Designing a minibinder for an acidic site on an Acinetobacter OB-fold protein

This site confronts a binder with a lot of negative charge. Aspartates and glutamates line the strands and loops of the target, an OB-fold domain-containing protein from Acinetobacter. Such groups are comfortable in water, so whatever covers them has to make up for the water it displaces.

The target sequence is: MKNAWLKIIFLSAVFASVPAWAGDDAKAIAQGLQHPVTVAQAKKLPDESFITLTGTLVRNLQKDHYEFKDQTGTISVEIDDDLLHPAHFKPNTQVKLVGEVDTHRYKPTDIEVLQLEILK

The starting binder, 72 residues in three helices, is: DEDDEMDELRELPKRVRKTLRRKARRASSALAARKVRIAARAYRILLRRSRRMSLRRAIRAFAALYYYVKSL

All structures and outcomes here are computed, and none has been checked by experiment.

At the start, the binder's first helix runs along the acidic surface, while the other helices mostly meet a hydrophobic stretch near the target's N-terminus. Each step makes one swap in the binder and is compared with the baseline, meaning the best design so far.

Given tyrosine in place of Asp7, the model expects weaker binding. Both side chains lie against the target's Arg105 and Tyr106, so the ring finds no new partner, and a negative charge beside Arg105 is gone, which may be the cost. Farther off, the third helix loses some contact with the target's Trp5 and Phe10.

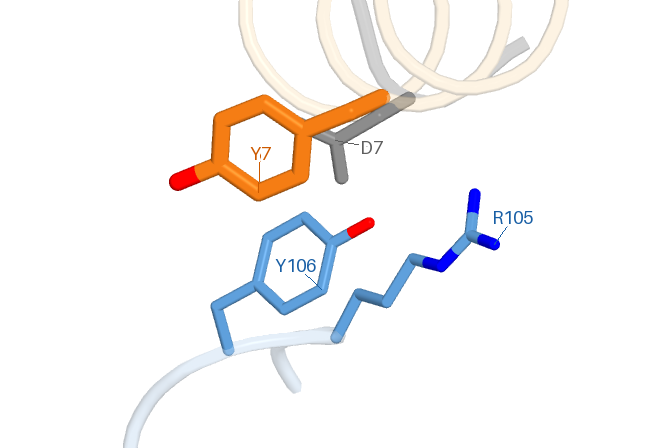
Tyrosine in place of Asp7 beside the target's Arg105 and Tyr106, with the old side chain gray, the new one orange and target residues blue. Each close-up shows one of several predicted models, with close polar atoms joined by dashes; only those that persist from model to model count as bonds in the text.

Tyrosine in place of Arg21 is predicted to weaken binding severely. This first-helix arginine forms salt bridges with the target's Asp25, Glu100 and Glu112 while resting against Trp21 and Leu114. With tyrosine, the binder cannot be placed reliably. A ring could supply nonpolar contact, but presumably cannot compensate that cluster of carboxylates.

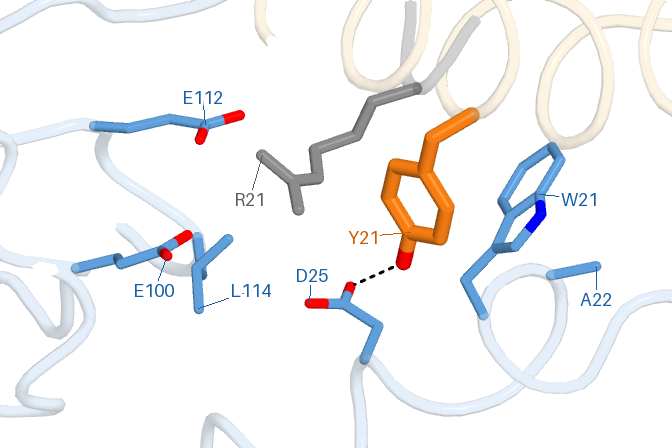
Tyrosine in place of Arg21, with the target's Trp21, Asp25, Glu100, Glu112 and Leu114.

For tryptophan in place of Leu65, the prediction is a large drop in affinity. The leucine, on the third helix, touches the target's Phe10. The tryptophan holds no consistent contact, and the binder docks differently, perhaps because the bulkier ring does not fit the existing packing.

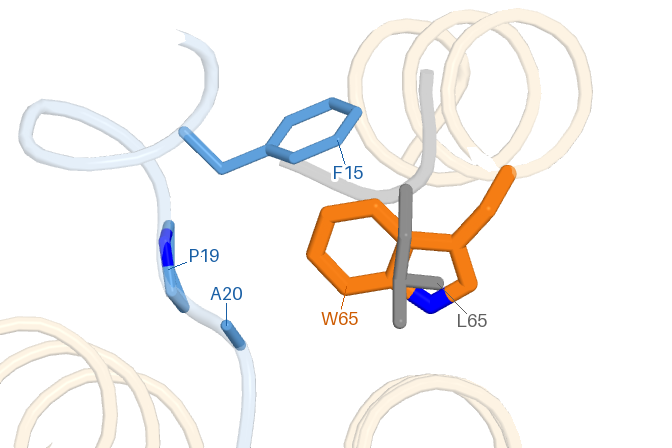
Tryptophan in place of Leu65 near the target's Phe15, Pro19 and Ala20, with the old binder overlaid on the new pose.

With lysine in place of Leu20, the model expects much poorer binding. The leucine sits on the first helix against the target's Trp21, and the variant has no dependable docking. Extra positive charge sounds attractive for an acidic target, but this position faces an indole ring, which probably favors a hydrophobic neighbor.

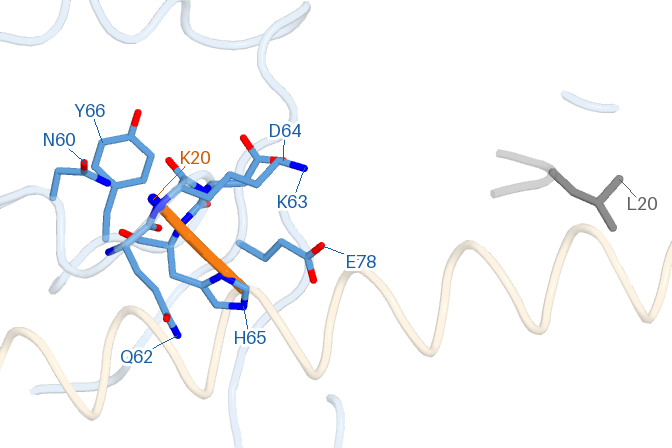
Lysine in place of Leu20, overlaid on the earlier pose, with target residues including Gln62, Asp64, Tyr66 and Glu78.

Aspartate in place of Arg22 sharply weakens predicted binding. The arginine lies along the target's Asp80 and pairs with its charge. Reversing that charge next to the target's Asp80, Asp81 and Asp82 likely turns attraction into repulsion, and no convincing complex emerges.

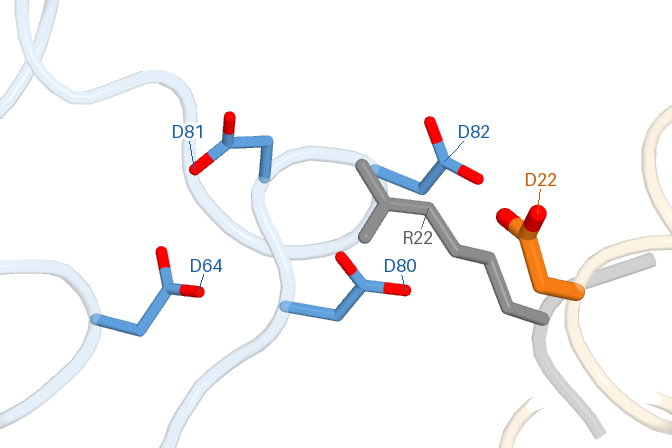
Aspartate in place of Arg22, with the target's Asp64, Asp80, Asp81 and Asp82.

For isoleucine in place of Arg26, the prediction is a gain in affinity. Salt bridges to the target's Asp81 and Asp82 give way to simple packing against Asp82. Meanwhile the binder's Arg22 moves its salt bridge from Asp80 to Asp82, and its Arg44 reaches the target's Trp21. With Arg22 and Arg25 already serving this loop, another arginine may be surplus. Ile26 joins the baseline.

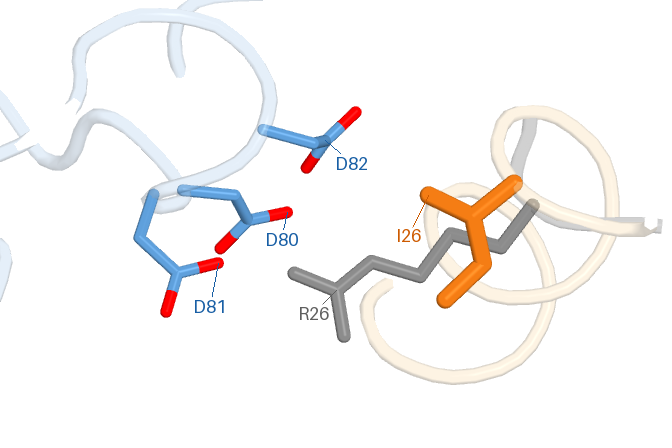
Isoleucine in place of Arg26, beside the target's Asp80, Asp81 and Asp82.

Given asparagine in place of Arg10, the model expects far weaker binding. In the current baseline, this first-helix arginine hydrogen bonds to the target's Thr103, including its backbone, and leans on His104. Asparagine can hydrogen bond too, but is uncharged and probably too short to reach. The variant's position on the target is uncertain.

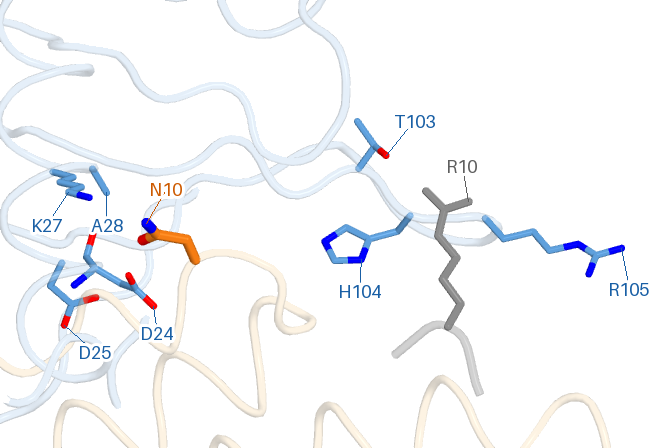
Asparagine in place of Arg10, overlaid on the earlier pose, with target residues including Thr103, His104 and Arg105.

Leucine in place of Arg44 is predicted to weaken binding greatly, leaving no trustworthy arrangement. The arginine reaches from the second helix to the target's Trp21. Leucine might seem a natural partner for tryptophan, but arginine is longer and can lay a positive charge against an aromatic ring, and either property could matter here.

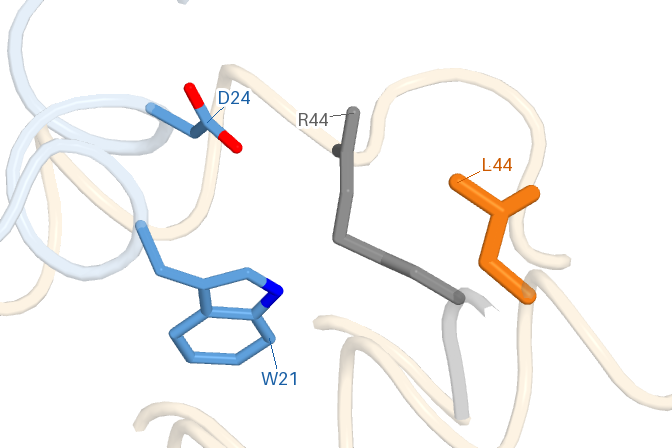
Leucine in place of Arg44, overlaid on the earlier pose, with the target's Trp21 and Asp24.

For glutamate in place of Arg21, the forecast is a steep loss of affinity. The swap puts a carboxylate where arginine pairs with the target's Asp25, Glu100 and Glu112, and the model cannot settle on a complex. As with tyrosine, the missing positive charge is the likely cause, now with repulsion added.

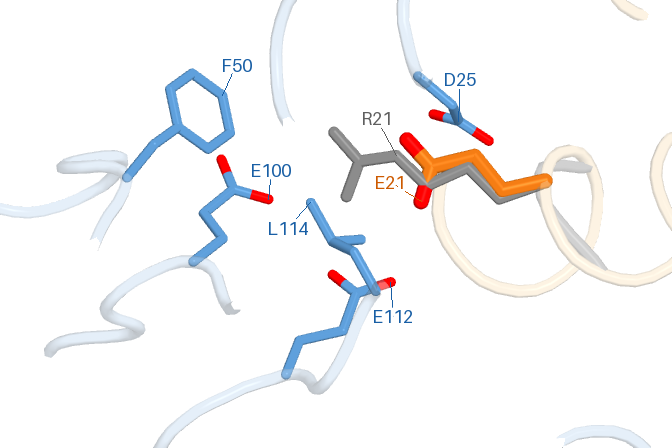
Glutamate in place of Arg21, overlaid on the earlier pose, with the target's Asp25, Phe50, Glu100, Glu112 and Leu114.

With leucine in place of Glu11, expected binding is greatly diminished. The glutamate, on the first helix, hydrogen bonds to the target's His104, which a leucine side chain cannot do, and the docking becomes unreliable. This suggests that an acidic binder residue can be useful even on an acidic target when its local partner suits it.

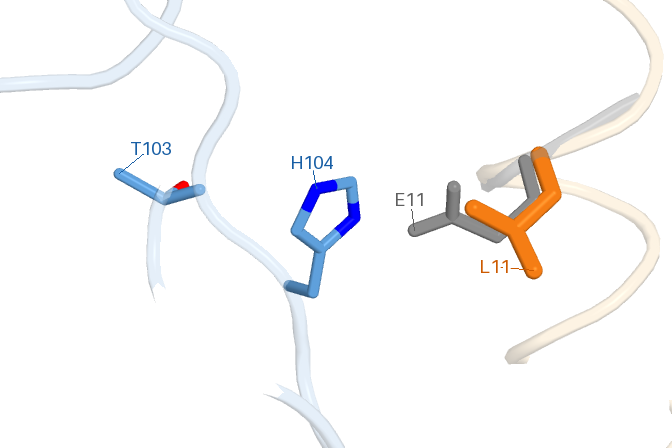
Leucine in place of Glu11, overlaid on the earlier pose, with the target's Thr103 and His104.

Isoleucine in place of Arg37 weakens predicted binding by a wide margin. This second-helix arginine only grazes the target's Pro19, yet without it no credible complex forms. So slight a contact does not explain the result. Overall charge or the helix's own stability could be involved.

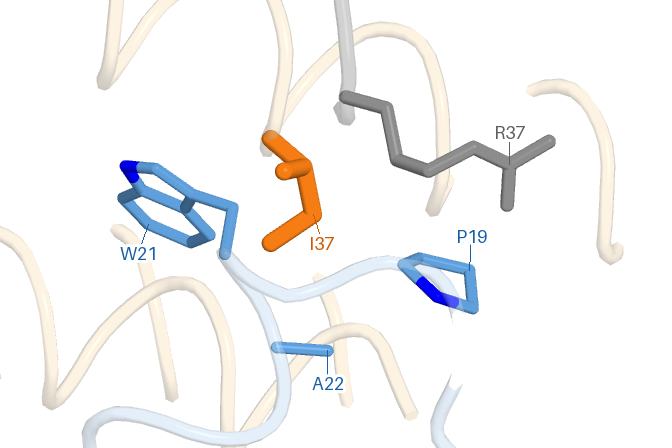
Isoleucine in place of Arg37, overlaid on the earlier pose, with the target's Pro19, Trp21 and Ala22.

For lysine in place of Arg17, the prediction is higher affinity. In the baseline, the arginine pairs with the target's Glu48, Glu100 and Glu112. Lysine keeps Glu48 and Glu100, gives up Glu112 and settles against Trp21. The binder moves somewhat, bringing its Arg21 back onto Trp21 and taking its Asp7 off the target's Arg105. A slimmer cation may fit this crowded spot better while preserving the charge. Lys17 is carried forward alongside Ile26.

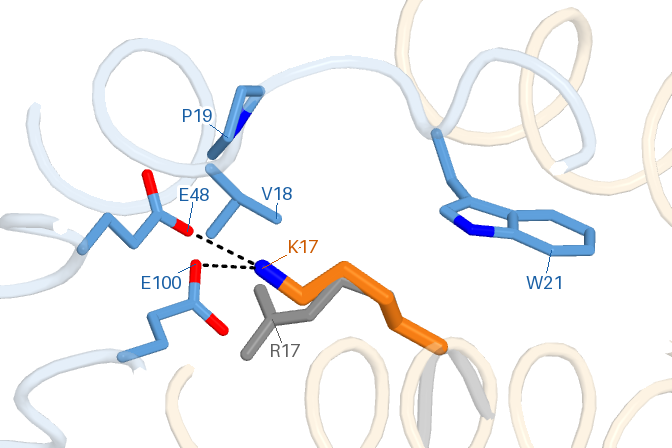
Lysine in place of Arg17 with the target's Trp21, Glu48 and Glu100, the old binder overlaid on the new pose.

Given phenylalanine in place of Met6, the model expects much weaker binding. Either residue, early in the first helix, merely brushes the target's Arg105. The binder shifts, and its Asp7 even gains a salt bridge to Arg105, so the contacts do not account for the loss.

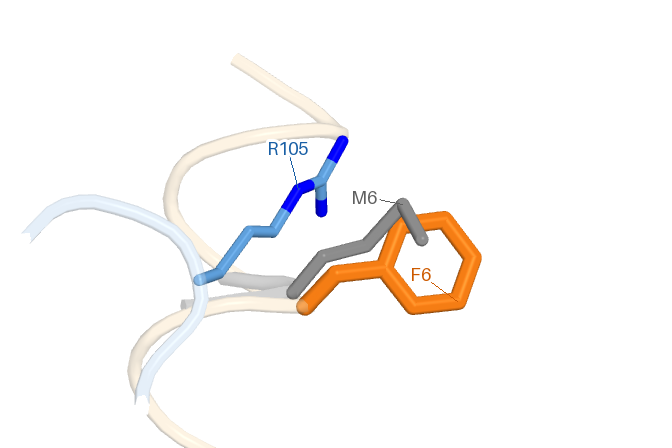
Phenylalanine in place of Met6 near the target's Arg105, with the old binder overlaid on the new pose.

Isoleucine in place of Glu2 is predicted to weaken binding. Neither residue keeps any lasting contact with the target, and the only change seen is the binder's Arg25 lying against the target's Asp80. The interface offers no clear reason, though a hydrophobic side chain may be ill suited to this end of the binder.

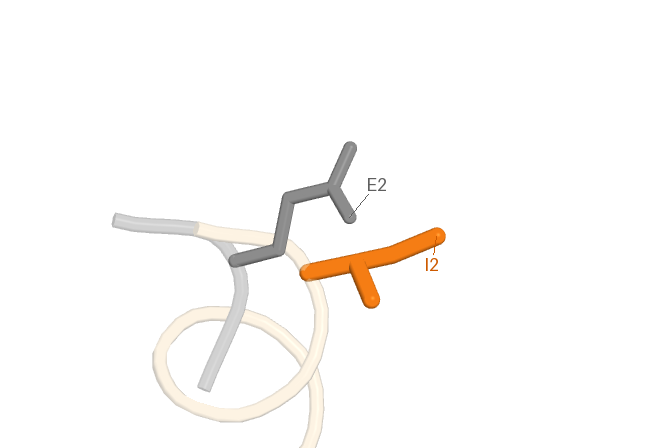
Isoleucine in place of Glu2, with the old binder overlaid on the new pose and no target residue close enough to draw.

For leucine in place of Asp7, the call is a predicted decline in affinity. Leucine touches the target's Tyr106 just as aspartate does, and the binder is somewhat displaced. Since tyrosine also loses ground here, the position seems to prefer a small acidic side chain, plausibly because the target's Arg105 is nearby.

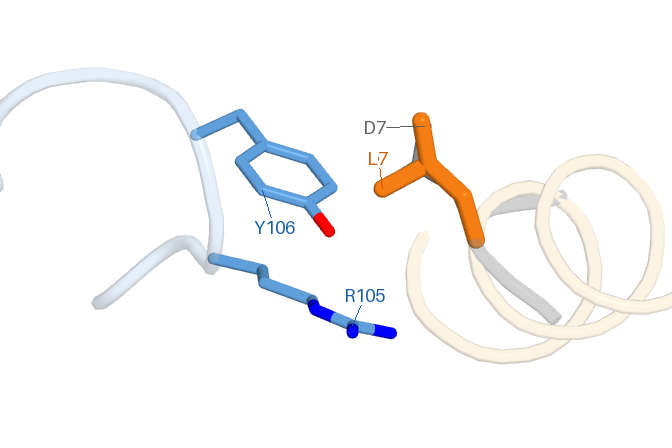
Leucine in place of Asp7 beside the target's Arg105 and Tyr106, with the old binder overlaid on the new pose.

With leucine in place of Arg21, the model expects a major loss of binding and finds no reliable docking. Leucine could in principle mimic arginine's contact with the target's Trp21 and Leu114, but it offers nothing to Asp25, Glu100 or Glu112. Hydrophobic contact alone appears insufficient.

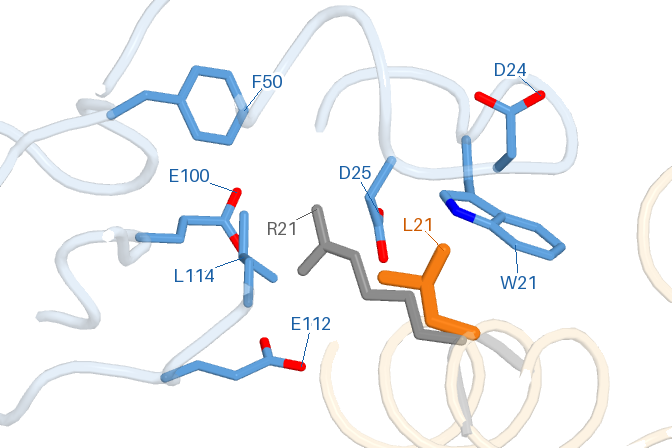
Leucine in place of Arg21, overlaid on the earlier pose, with target residues including Trp21, Asp25, Glu100, Glu112 and Leu114.

Phenylalanine in place of Arg21 weakens predicted binding drastically, and the complex is again poorly defined. A flat ring beside the target's Trp21 cannot replace the salt bridges. Aromatic, aliphatic and acidic replacements all fare badly here, which points to the positive charge they all lack.

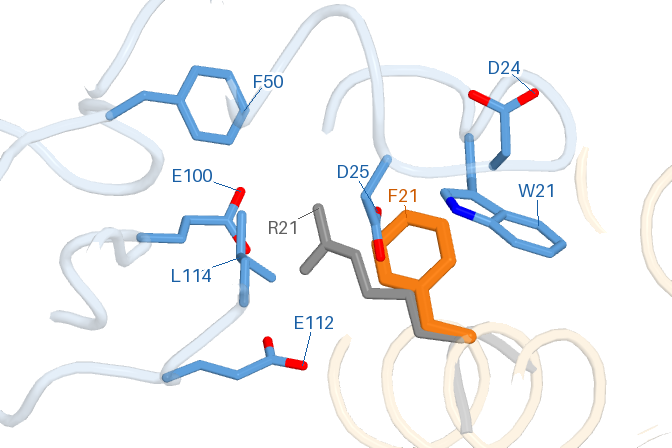
Phenylalanine in place of Arg21, overlaid on the earlier pose, with target residues including Trp21, Asp25, Glu100, Glu112 and Leu114.

For lysine in place of Glu2, the prediction is roughly unchanged affinity. The binder shifts, but neither side chain engages the target. Taken with the isoleucine result, this suggests that the position prefers a polar residue and cares little about the sign of its charge. The baseline keeps Glu2.

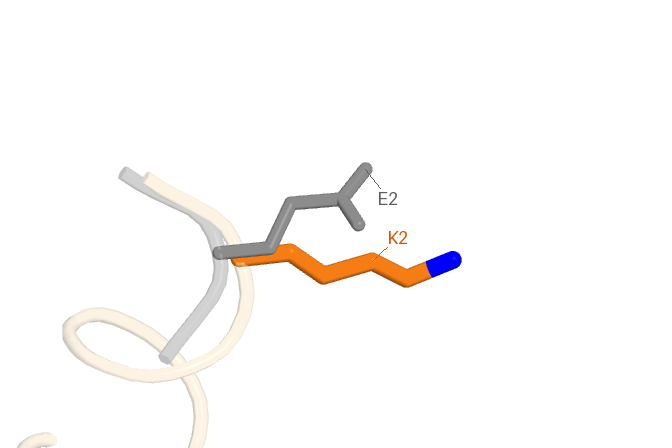
Lysine in place of Glu2, with the old binder overlaid on the new pose and no target residue near enough to show.

Given alanine in place of Pro13, the model expects improved binding. Neither residue has a persistent target contact, but earlier in the same helix the binder's Asp3 and Asp7 now rest against the target's Arg105, and Asp4 hydrogen bonds to Tyr106. Proline lacks a backbone NH and tends to kink helices, so alanine probably lets this end lie better along the target's loop. Ala13 is kept.

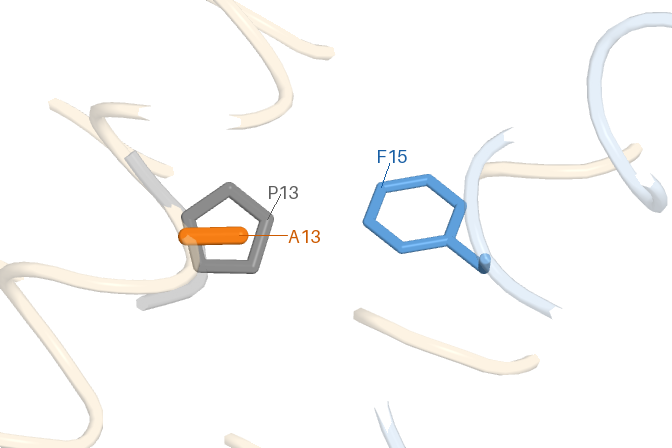
Alanine in place of Pro13, with the target's Phe15.

The best design overall combines Ala13, Lys17 and Ile26. It is predicted to bind far better than the starting design, with a confidently modelled interface.

Its sequence is: DEDDEMDELRELAKRVKKTLRRKARIASSALAARKVRIAARAYRILLRRSRRMSLRRAIRAFAALYYYVKSL

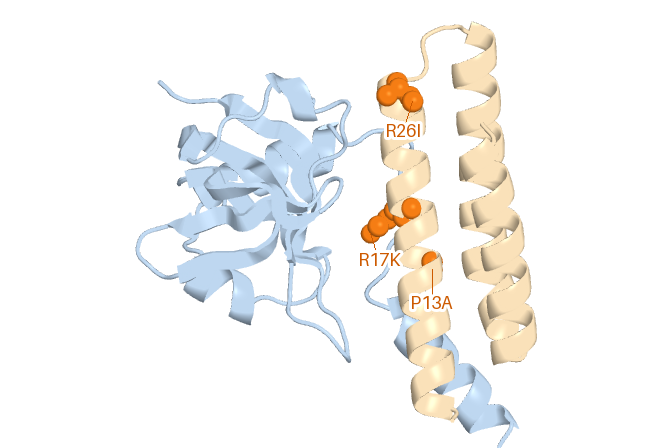
The final complex, with the target pale blue, the binder pale orange and the side chains that differ from the start as orange spheres.

For this target, the predictions favor a proline-free first helix that delivers positive charges to particular acidic groups. At its center, the binder's Arg21 meets the target's Asp25, Glu100 and Glu112, with Lys17 preferred over arginine beside Glu48 and Glu100. The binder's Arg22 and Arg25 serve the loop from Asp80 to Asp82, where position 26 does better as isoleucine. Its Lys14, Arg15 and Lys18 pair with the target's Asp47, Glu78 and Asp102 between them, although no step tests those positions.

The target's loop from Thr103 to Tyr106 calls for different chemistry: the long hydrogen-bond donor Arg10 for Thr103, Glu11 for His104, and aspartates at binder positions 3, 4 and 7 for Arg105 and Tyr106. The target's Trp21 is best met by nonpolar surface from the binder's Leu20, Ala24 and Ala40, along with the long side chains of Lys17 and Arg21. The early contacts with the target's N-terminal hydrophobic stretch are absent from the final model.

The predictions argue against removing the charge at binder position 21, reversing it at 22, adding one at 20, or putting hydrophobic residues at 2, 7 or 11. They also favor keeping Met6, Arg37, Arg44 and Leu65, where swaps prove costly even though these residues end up with little or no contact with the target.